The target was the LPS export ABC transporter periplasmic protein LptC from Pseudomonadota.

Target sequence: MYKILIIMLTLFAVGCARTGNIATPNPDEVSEITYNLNTDQNMRTWHFVNDDLTLRYSERDLNGRLISSNVRKVSPNDFNWLVTQFEDINYTKLQTRSKVVNSGFIGSQRSAAVAPETISIENLGGTYTFQKKGNIRFPPQLEKITQQIPTVFR

Starting nanobody, numbered sequentially along the chain: QVQLVESGGGSVQAGGSLRLSCAASGTTSSIKVMGWFRQAPGKEREGVAALLTSSGRAYYADSVKGRFTVSLDNAKNTVYLQMNSLKPEDTALYYCAAAREIPLFFSLPEGYDYWGQGTQVTVSA

Predicted structure:
Amino acid sequence: MYKILIIMLTLFAVGCARTGNIATPNPDEVSEITYNLNTDQNMRTWHFVNDDLTLRYSERDLNGRLISSNVRKVSPNDFNWLVTQFEDINYTKLQTRSKVVNSGFIGSQRSAAVAPETISIENLGGTYTFQKKGNIRFPPQLEKITQQIPTVFR
Amino acid sequence: QVQLVESGGGSVQAGGSLRLSCAASGTTSSIKVMGWFRQAPGKEREGVAALLTSSGRAYYADSVKGRFTVSLDNAKNTVYLQMNSLKPEDTALYYCAAAREIPLFFSLPEGYDYWGQGTQVTVSA
């Protein structure tokens, strides 16, 4: 009974009525989201951090030198909105790793020297990373989210 | 194509209530998000509330949380904004907005495809 009550409080009741102190961590709480979009001209990174509610953008040339960076504050409600979109597609259950290509495909990957487009979601349970590599694509539901990320810095 | 028509604006004393309506017509089955924005003179348009049409889940700006409630009447394709405990700083032109794809951030106007003409809300001290 007591163990069930604690679980029920952390899952159903306590999250709604708490005073802000975390007595029981939510293992699925997203702490960071990182999106890397690389082209033949630059490497671009968007980094969303829950702890300080920031969106950090950086752009690097192909040698890794920083060209520009920017920081923007994001409201708690907008950050939660973004996290909810990942939760709604059940991101922890999606295939999180690039598929292993067959040996012939691996041996011909000259373009593998270019860092792949990636999105990573970090929560208390770990980091969930998706990569576009060769013929591997993001799941369609994830693609719809990632396509919008570059529009937030203009 | 979607058309949005707001109504229900007006003048009210501080502490009063108003209910805004936004009637949607056209290809409304394609709409995934309905939102409310407001713009006071000399300020940028800011997000007030948003609602996912699939689940009815609602999100609010901190400045209105607990005072405003957004809801959807699917039968009428109408979104409501119930505004309680109104304050003079709530004075603004209120806009209904709709998106075919879920915007990255609900409070930013980027990503919203359709906009109404706005309805004025004025709150006197």

All structures and binding effects below are model predictions, and experiments might show something different.

The first trial combined Arg57→Lys in the binder's CDR2 with Ile102→Val in CDR3, and predicted affinity for the target fell sharply. In the starting design, Arg57 formed a salt bridge with target Asp88, while Ile102 lay against target Trp81 and Gln85 and hydrogen-bonded through its backbone to Gln148. Both changes shortened a side chain while keeping its character, yet the variant had no reliable bound position, so the loss could not be traced to a particular contact. The starting design was retained.

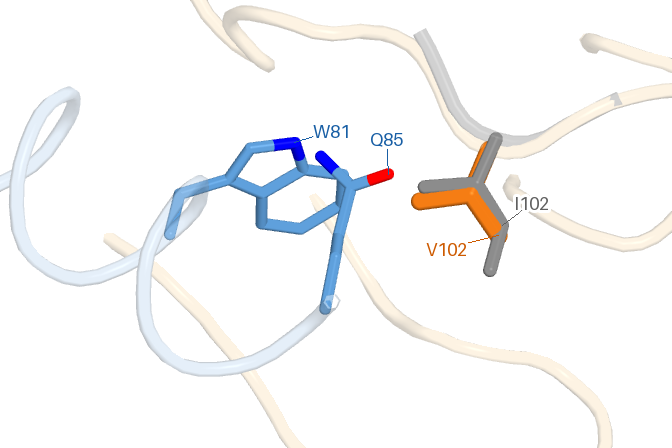
Ile102→Val overlaid on the earlier pose near target Trp81 and Gln85, with the old side chain gray, the new one orange and target residues blue. Each close-up shows one of several predicted models, with close polar atoms joined by dashes; only those that persist from model to model count as bonds in the text.

With Leu52→Ile and Leu104→Gln, the binder was predicted to hold the target far less firmly. Leu52 had rested on target Trp81. Leu104 had sat among target Leu82, Gln148, Ile149 and Val152, with backbone hydrogen bonds to Gln85 and Gln148. A polar amide would plausibly suit that largely hydrophobic patch poorly, but no dependable complex emerged, and the change at position 52 may have contributed. Neither change was kept.

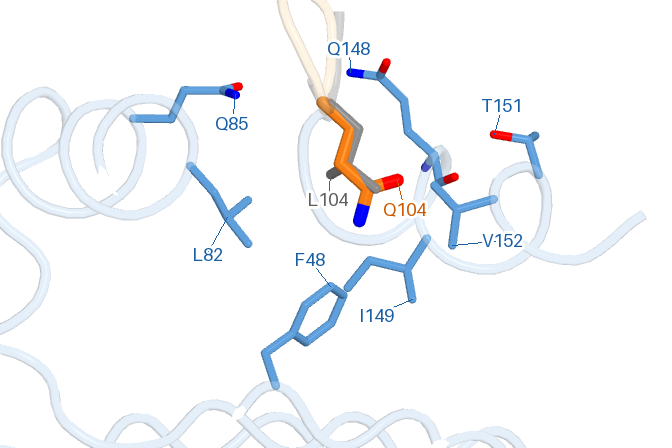
Leu104→Gln overlaid on the earlier pose, with target residues including Leu82, Gln148, Ile149 and Val152.

The main point about Ile102→Thr was that it greatly strengthened the modelled interaction. Threonine kept the contacts with target Trp81 and Gln85. The backbone hydrogen bonds from binder positions 102 and 104 to target Gln148 disappeared, while binder Leu104 reached target Phe48. A smaller, more polar residue may have sat more comfortably beside Gln85, although the contacts did not account for so large a gain. This variant became the best design so far.

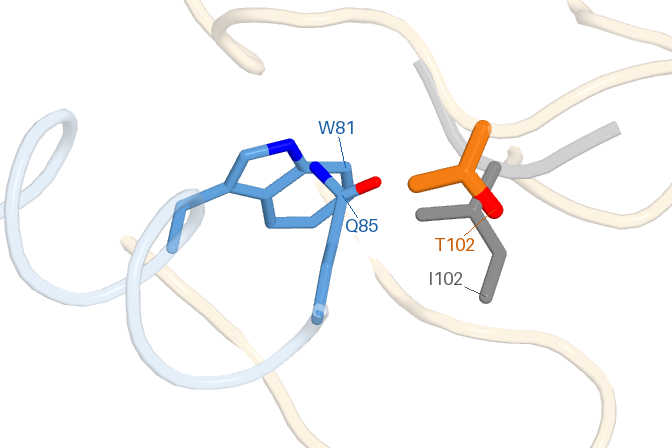
Ile102→Thr beside target Trp81 and Gln85.

For Phe106→Leu with Ser107→Asp, computed affinity was much weaker than for the best design so far. Phe106 had covered target Asn77, Asp78 and Trp81. Both binder residues had hydrogen-bonded to Asp78 through their backbones, as had the Ser107 side chain. The variant could not be placed with confidence. An aspartate might have repelled target Asp78, and leucine offered less surface than the aromatic ring, but the trial did not separate these effects. Both changes were discarded.

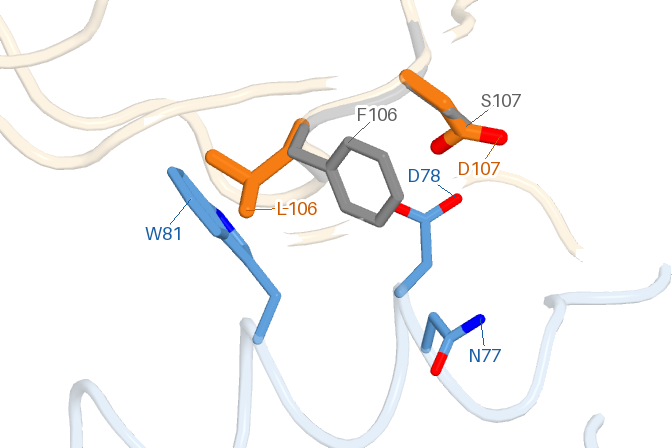
Phe106→Leu and Ser107→Asp overlaid on the earlier pose near target Asn77, Asp78 and Trp81.

With Arg57→Phe and Pro103→Val, the binder was expected to grip the target much less firmly. In the best design so far, Arg57 only grazed target Thr84, whereas the Pro103 backbone hydrogen-bonded to target Trp81 and Gln85. Proline restricts the backbone, so replacing it may have loosened a loop shape needed for those bonds. No reliable binding arrangement was available to check this, and a cost from Phe57 could not be excluded. The pair was dropped.

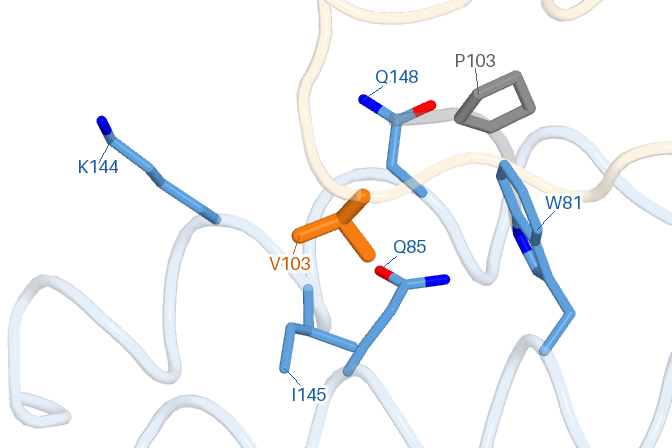
Pro103→Val overlaid on the earlier pose near target Trp81, Gln85, Lys144, Ile145 and Gln148.

The finding for Leu104→Met with Phe106→Ala was a greatly weakened predicted interaction. Methionine still lay among target Leu82, Gln148, Ile149 and Val152 but lost Phe48, and its backbone bonded to Gln85 and Gln148 instead of Trp81. Ala106 touched only target Trp81, giving up the contacts with Asn77 and Asp78. The binder shifted, its Phe105 leaving target Val74 and its Tyr59 meeting target Asn77. Removal of the ring at position 106 was a plausible cause, though it was not tested alone. Neither change was carried forward.

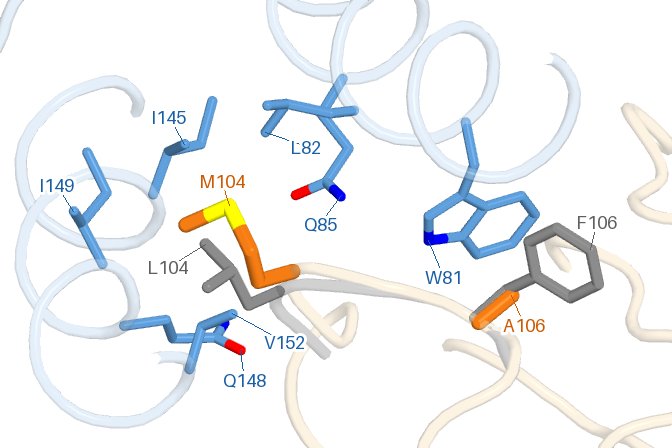
Leu104→Met and Phe106→Ala, with the old binder overlaid on the new pose, near target residues including Trp81, Leu82 and Ile149.

Pro103→Leu together with Leu104→Ile lowered predicted affinity severely. Pro103 had made backbone hydrogen bonds to target Trp81 and Gln85, and Leu104 had fitted against target Phe48, Leu82, Gln148, Ile149 and Val152. The variant had no trustworthy placement. Both replacements were hydrophobic, which suggested that this part of CDR3 depended on backbone geometry or side-chain shape as well as on nonpolar surface. The best design so far was unchanged.

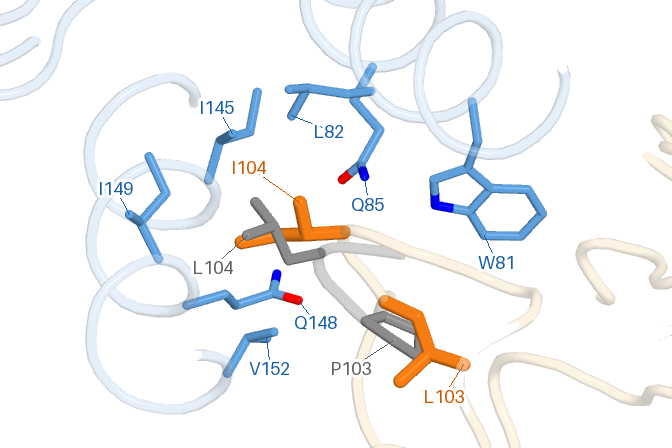
Pro103→Leu and Leu104→Ile with target residues including Trp81, Leu82, Gln85 and Gln148.

With Val33→Thr in CDR1 and Thr102→Pro in CDR3, the binder held the target more firmly in the prediction. Thr33 stayed against target Trp81, as valine had. Pro102 kept target Gln85 but left Trp81, against which binder Pro103 now settled. Backbone hydrogen bonds from Pro103 to target Gln85 and from binder Leu104 to Trp81 were lost. Consecutive prolines may have stiffened the loop in a useful shape, although the gain could not be assigned to either change. Both entered the best design so far.

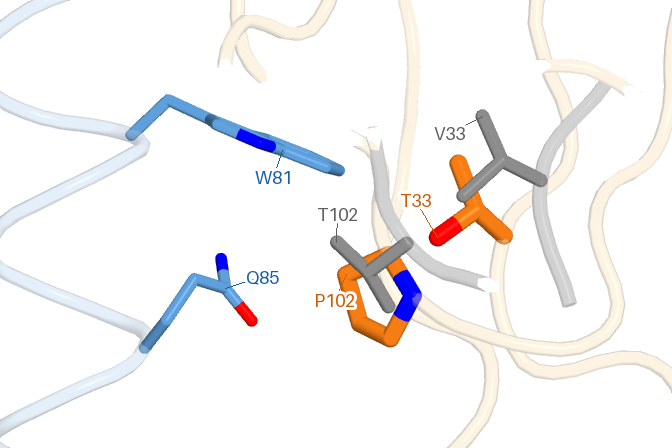
Val33→Thr and Thr102→Pro beside target Trp81 and Gln85.

The result of Leu51→Met with Leu52→Phe, both in CDR2, was a stronger computed interaction. Leu51 had made no steady contact, and methionine only brushed target Gly20 and Trp81. Leu52 had touched Trp81 alone, whereas phenylalanine spanned target Trp81, Thr84 and Gln85. Nearby, binder Ser54 gained a backbone hydrogen bond to target Arg18, Arg57 a salt bridge to target Glu87, and Ala58 a contact with target Gly20, although Leu104 lost target Val152. The larger ring may have covered the helix face more fully and helped seat CDR2, but the changes were tested together. Both were carried forward.

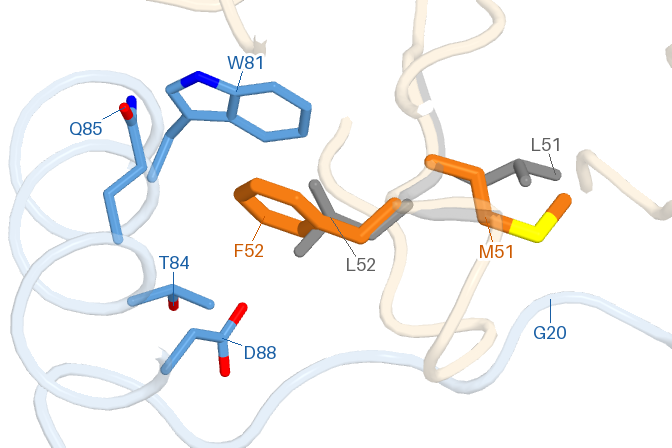
Leu51→Met and Leu52→Phe, with the old binder overlaid on the new pose, near target Gly20, Trp81, Thr84, Gln85 and Asp88.

Thr53→Asn left predicted affinity for the target about as it was. Threonine had made only marginal contact with target Arg18, and asparagine had no stable partner. A hydrogen bond between the backbones of binder Ala58 and target Asn21 was lost without evident cost. The side chain at position 53 therefore seemed peripheral to the interface, and threonine was retained.

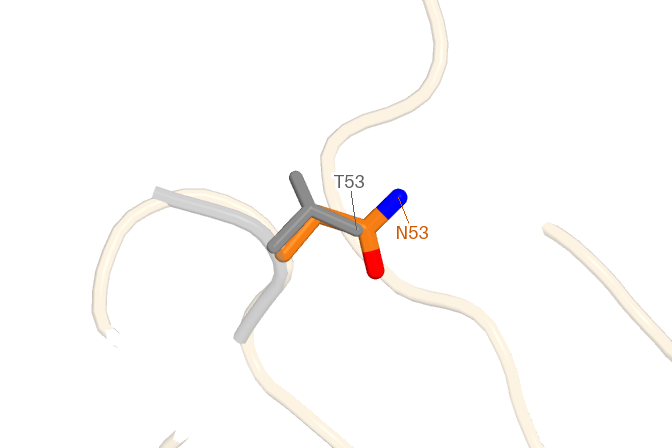
Thr53→Asn, with no target residue close enough to be drawn.

With Phe52→Leu and Ser55→Ala, the modelled binder held the target less firmly. Leucine kept target Trp81 but no longer reached Thr84 or Gln85, and alanine lost the light contact of Ser55 with target Arg18. Binder Ser54 and Ala58 also lost their links to target Arg18, Gly20 and Asn21, although Leu104 regained target Val152. Since Met51 was still present, this pointed to a contribution from Phe52, with the caveat that Ser55 changed too. The variant was set aside.

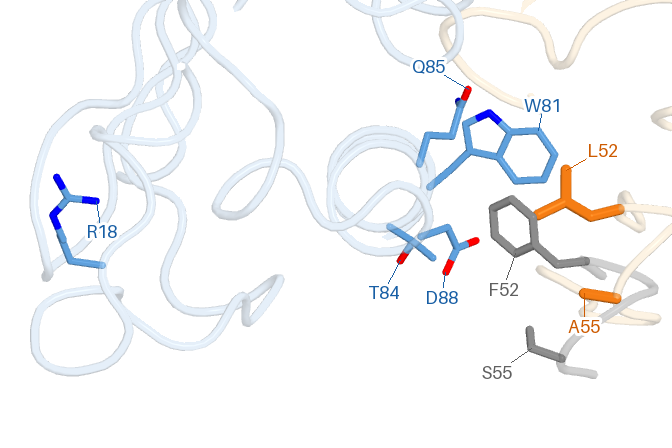
Phe52→Leu and Ser55→Ala with target Arg18, Trp81, Thr84, Gln85 and Asp88.

The main point about Leu104→Asp with Phe105→Trp was that the pair drastically weakened the predicted interaction. Leu104 had lain against target Leu82, Gln148, Ile149 and Phe153, and Phe105 against target Phe48, Val74, Asp78, Leu82 and Phe153. No convincing complex was obtained for the variant. Burying a carboxylate in such nonpolar surroundings is usually costly, and tryptophan may have been too bulky, so either could have been responsible. Neither was kept.

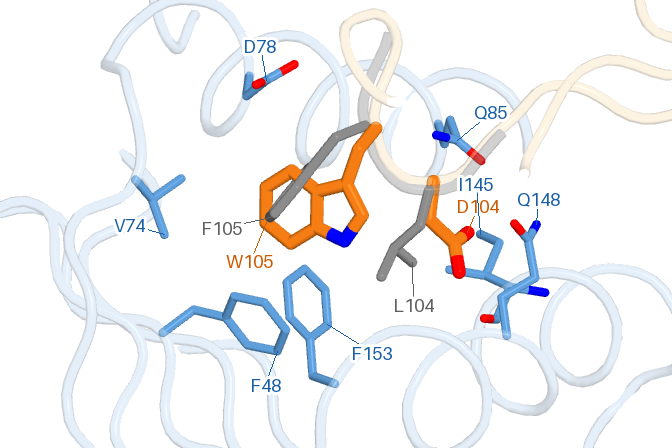
Leu104→Asp and Phe105→Trp overlaid on the earlier pose, with target residues including Phe48, Val74, Gln148 and Phe153.

For Ser54→Gly with Phe106→Trp, expected affinity declined. Tryptophan preserved the contacts of Phe106 with target Asn77, Asp78 and Trp81 and added a side-chain hydrogen bond to Asp78. Glycine lost the backbone bond to target Arg18, and binder Ala58, Val70 and Ser71 lost contacts with target Thr19 and Gly20. A more flexible CDR2 may have loosened this edge of the interface, though a cost from the larger ring remained possible. Both changes were dropped.

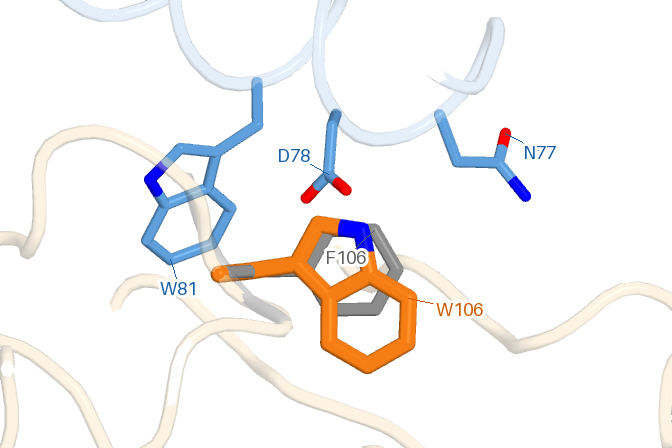
Phe106→Trp beside target Asn77, Asp78 and Trp81.

With Thr33→Ser and Leu108→Gly, the binder was predicted to hold the target less firmly. Serine still touched target Trp81, but glycine gave up the contact of Leu108 with target Val152. Binder Asp62 lost its hydrogen bond to target Asn77, and Pro103 and Phe106 no longer pressed against target Trp81 and Asp78, respectively. A new hydrogen bond from binder Ser55 to target Asp88 apparently did not compensate. Trimming these side chains may have left CDR3 less well supported, and the best design so far stood.

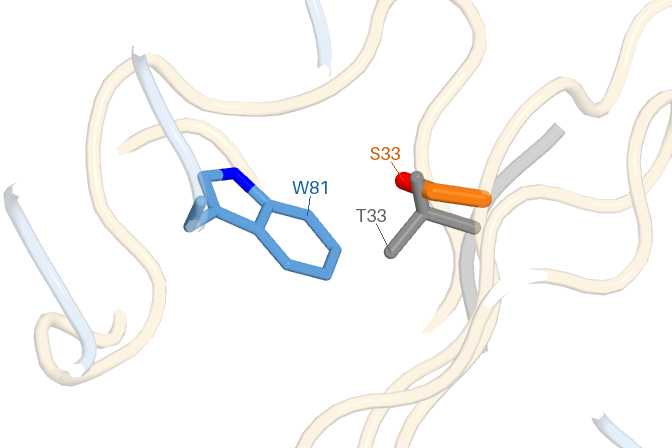
Thr33→Ser beside target Trp81.

The finding for Glu101→Asp with Pro103→Leu was a much weaker computed interaction. Glu101 had lain along target Lys144 and formed a salt bridge with it, while Pro103 had rested on target Trp81 and bonded through its backbone to Trp81 and Gln85. The variant's bound position was uncertain. Aspartate might have been too short for the salt bridge, but the outcome also matched both earlier trials that replaced Pro103. The pair was not adopted.

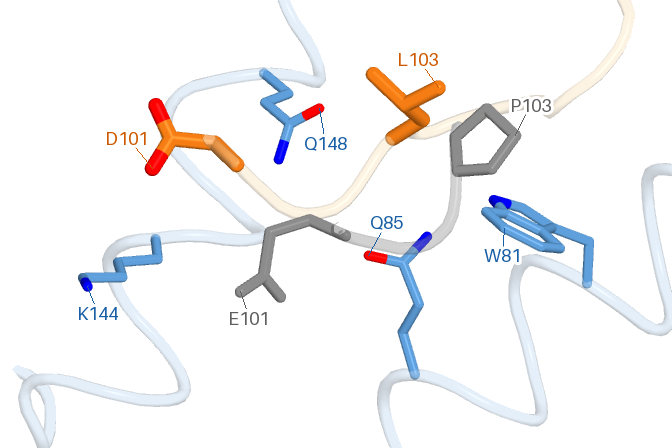
Glu101→Asp and Pro103→Leu with target Trp81, Gln85, Lys144 and Gln148.

Phe52→His weakened predicted affinity for the target. Like leucine before it, histidine touched target Trp81 but missed Thr84 and Gln85. Binder Ser54 again lost its bond to target Arg18, while Leu104 regained target Val152. This single change isolated position 52 and suggested that a large nonpolar ring suited the site better than a smaller, polar one. Phenylalanine was retained.

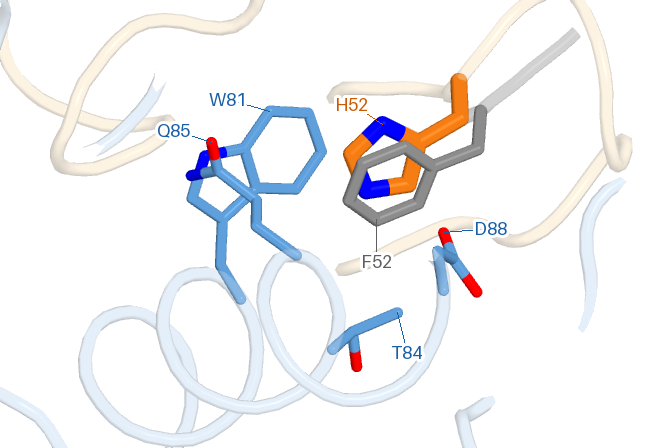
Phe52→His with target Trp81, Thr84, Gln85 and Asp88.

The best design overall came from the ninth trial and differed from the start by Val33→Thr, Leu51→Met, Leu52→Phe and Ile102→Pro, the last by way of threonine. It was predicted to bind far better than the starting nanobody, and its interface was modelled with confidence.

Final sequence: QVQLVESGGGSVQAGGSLRLSCAASGTTSSIKTMGWFRQAPGKEREGVAAMFTSSGRAYYADSVKGRFTVSLDNAKNTVYLQMNSLKPEDTALYYCAAAREPPLFFSLPEGYDYWGQGTQVTVSA

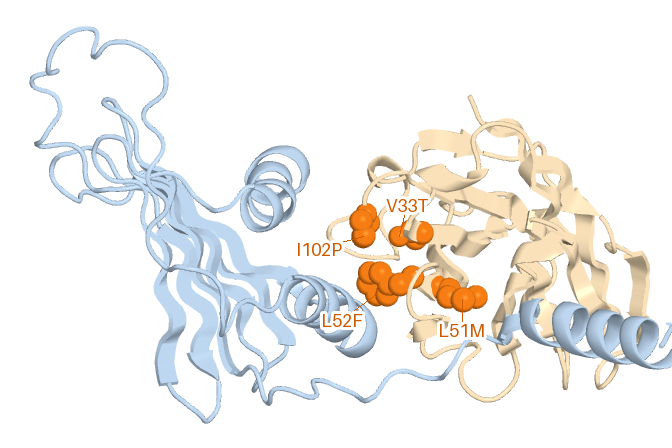
The final complex, with the target pale blue, the binder pale orange and side chains that differ from the start as orange spheres.

The predictions favored a binder that surrounded target Trp81, using Thr33, Ala50, Phe52, Tyr59, Pro103 and Phe106, and that set Leu104 and Phe105 into the hydrophobic patch around target Phe48, Leu82, Ile149 and Phe153. Polar contacts flanked this core, joining binder Ser107 to target Asp78, Glu101 to target Lys144 and Arg57 to target Glu87. The CDR2 and framework backbone also paired with the target segment from Arg18 to Ala23. The clearest preferences were for phenylalanine over histidine at binder position 52 and for threonine over isoleucine at 102, where proline, introduced together with Thr33, did better still.

Because the other informative changes came in pairs, the remaining guidance was less certain. The predictions favored keeping a rigid proline at binder position 103, leucine at 104 and 108, phenylalanine at 105 and 106, and serine at 54 and 107. They argued against polar or charged residues at 104, smaller side chains at 106, an acid facing target Asp78, and glycine at 54 or 108. Above all, they favored leaving Pro103 and Leu104 in place, since every variant that replaced either was predicted to bind far more weakly.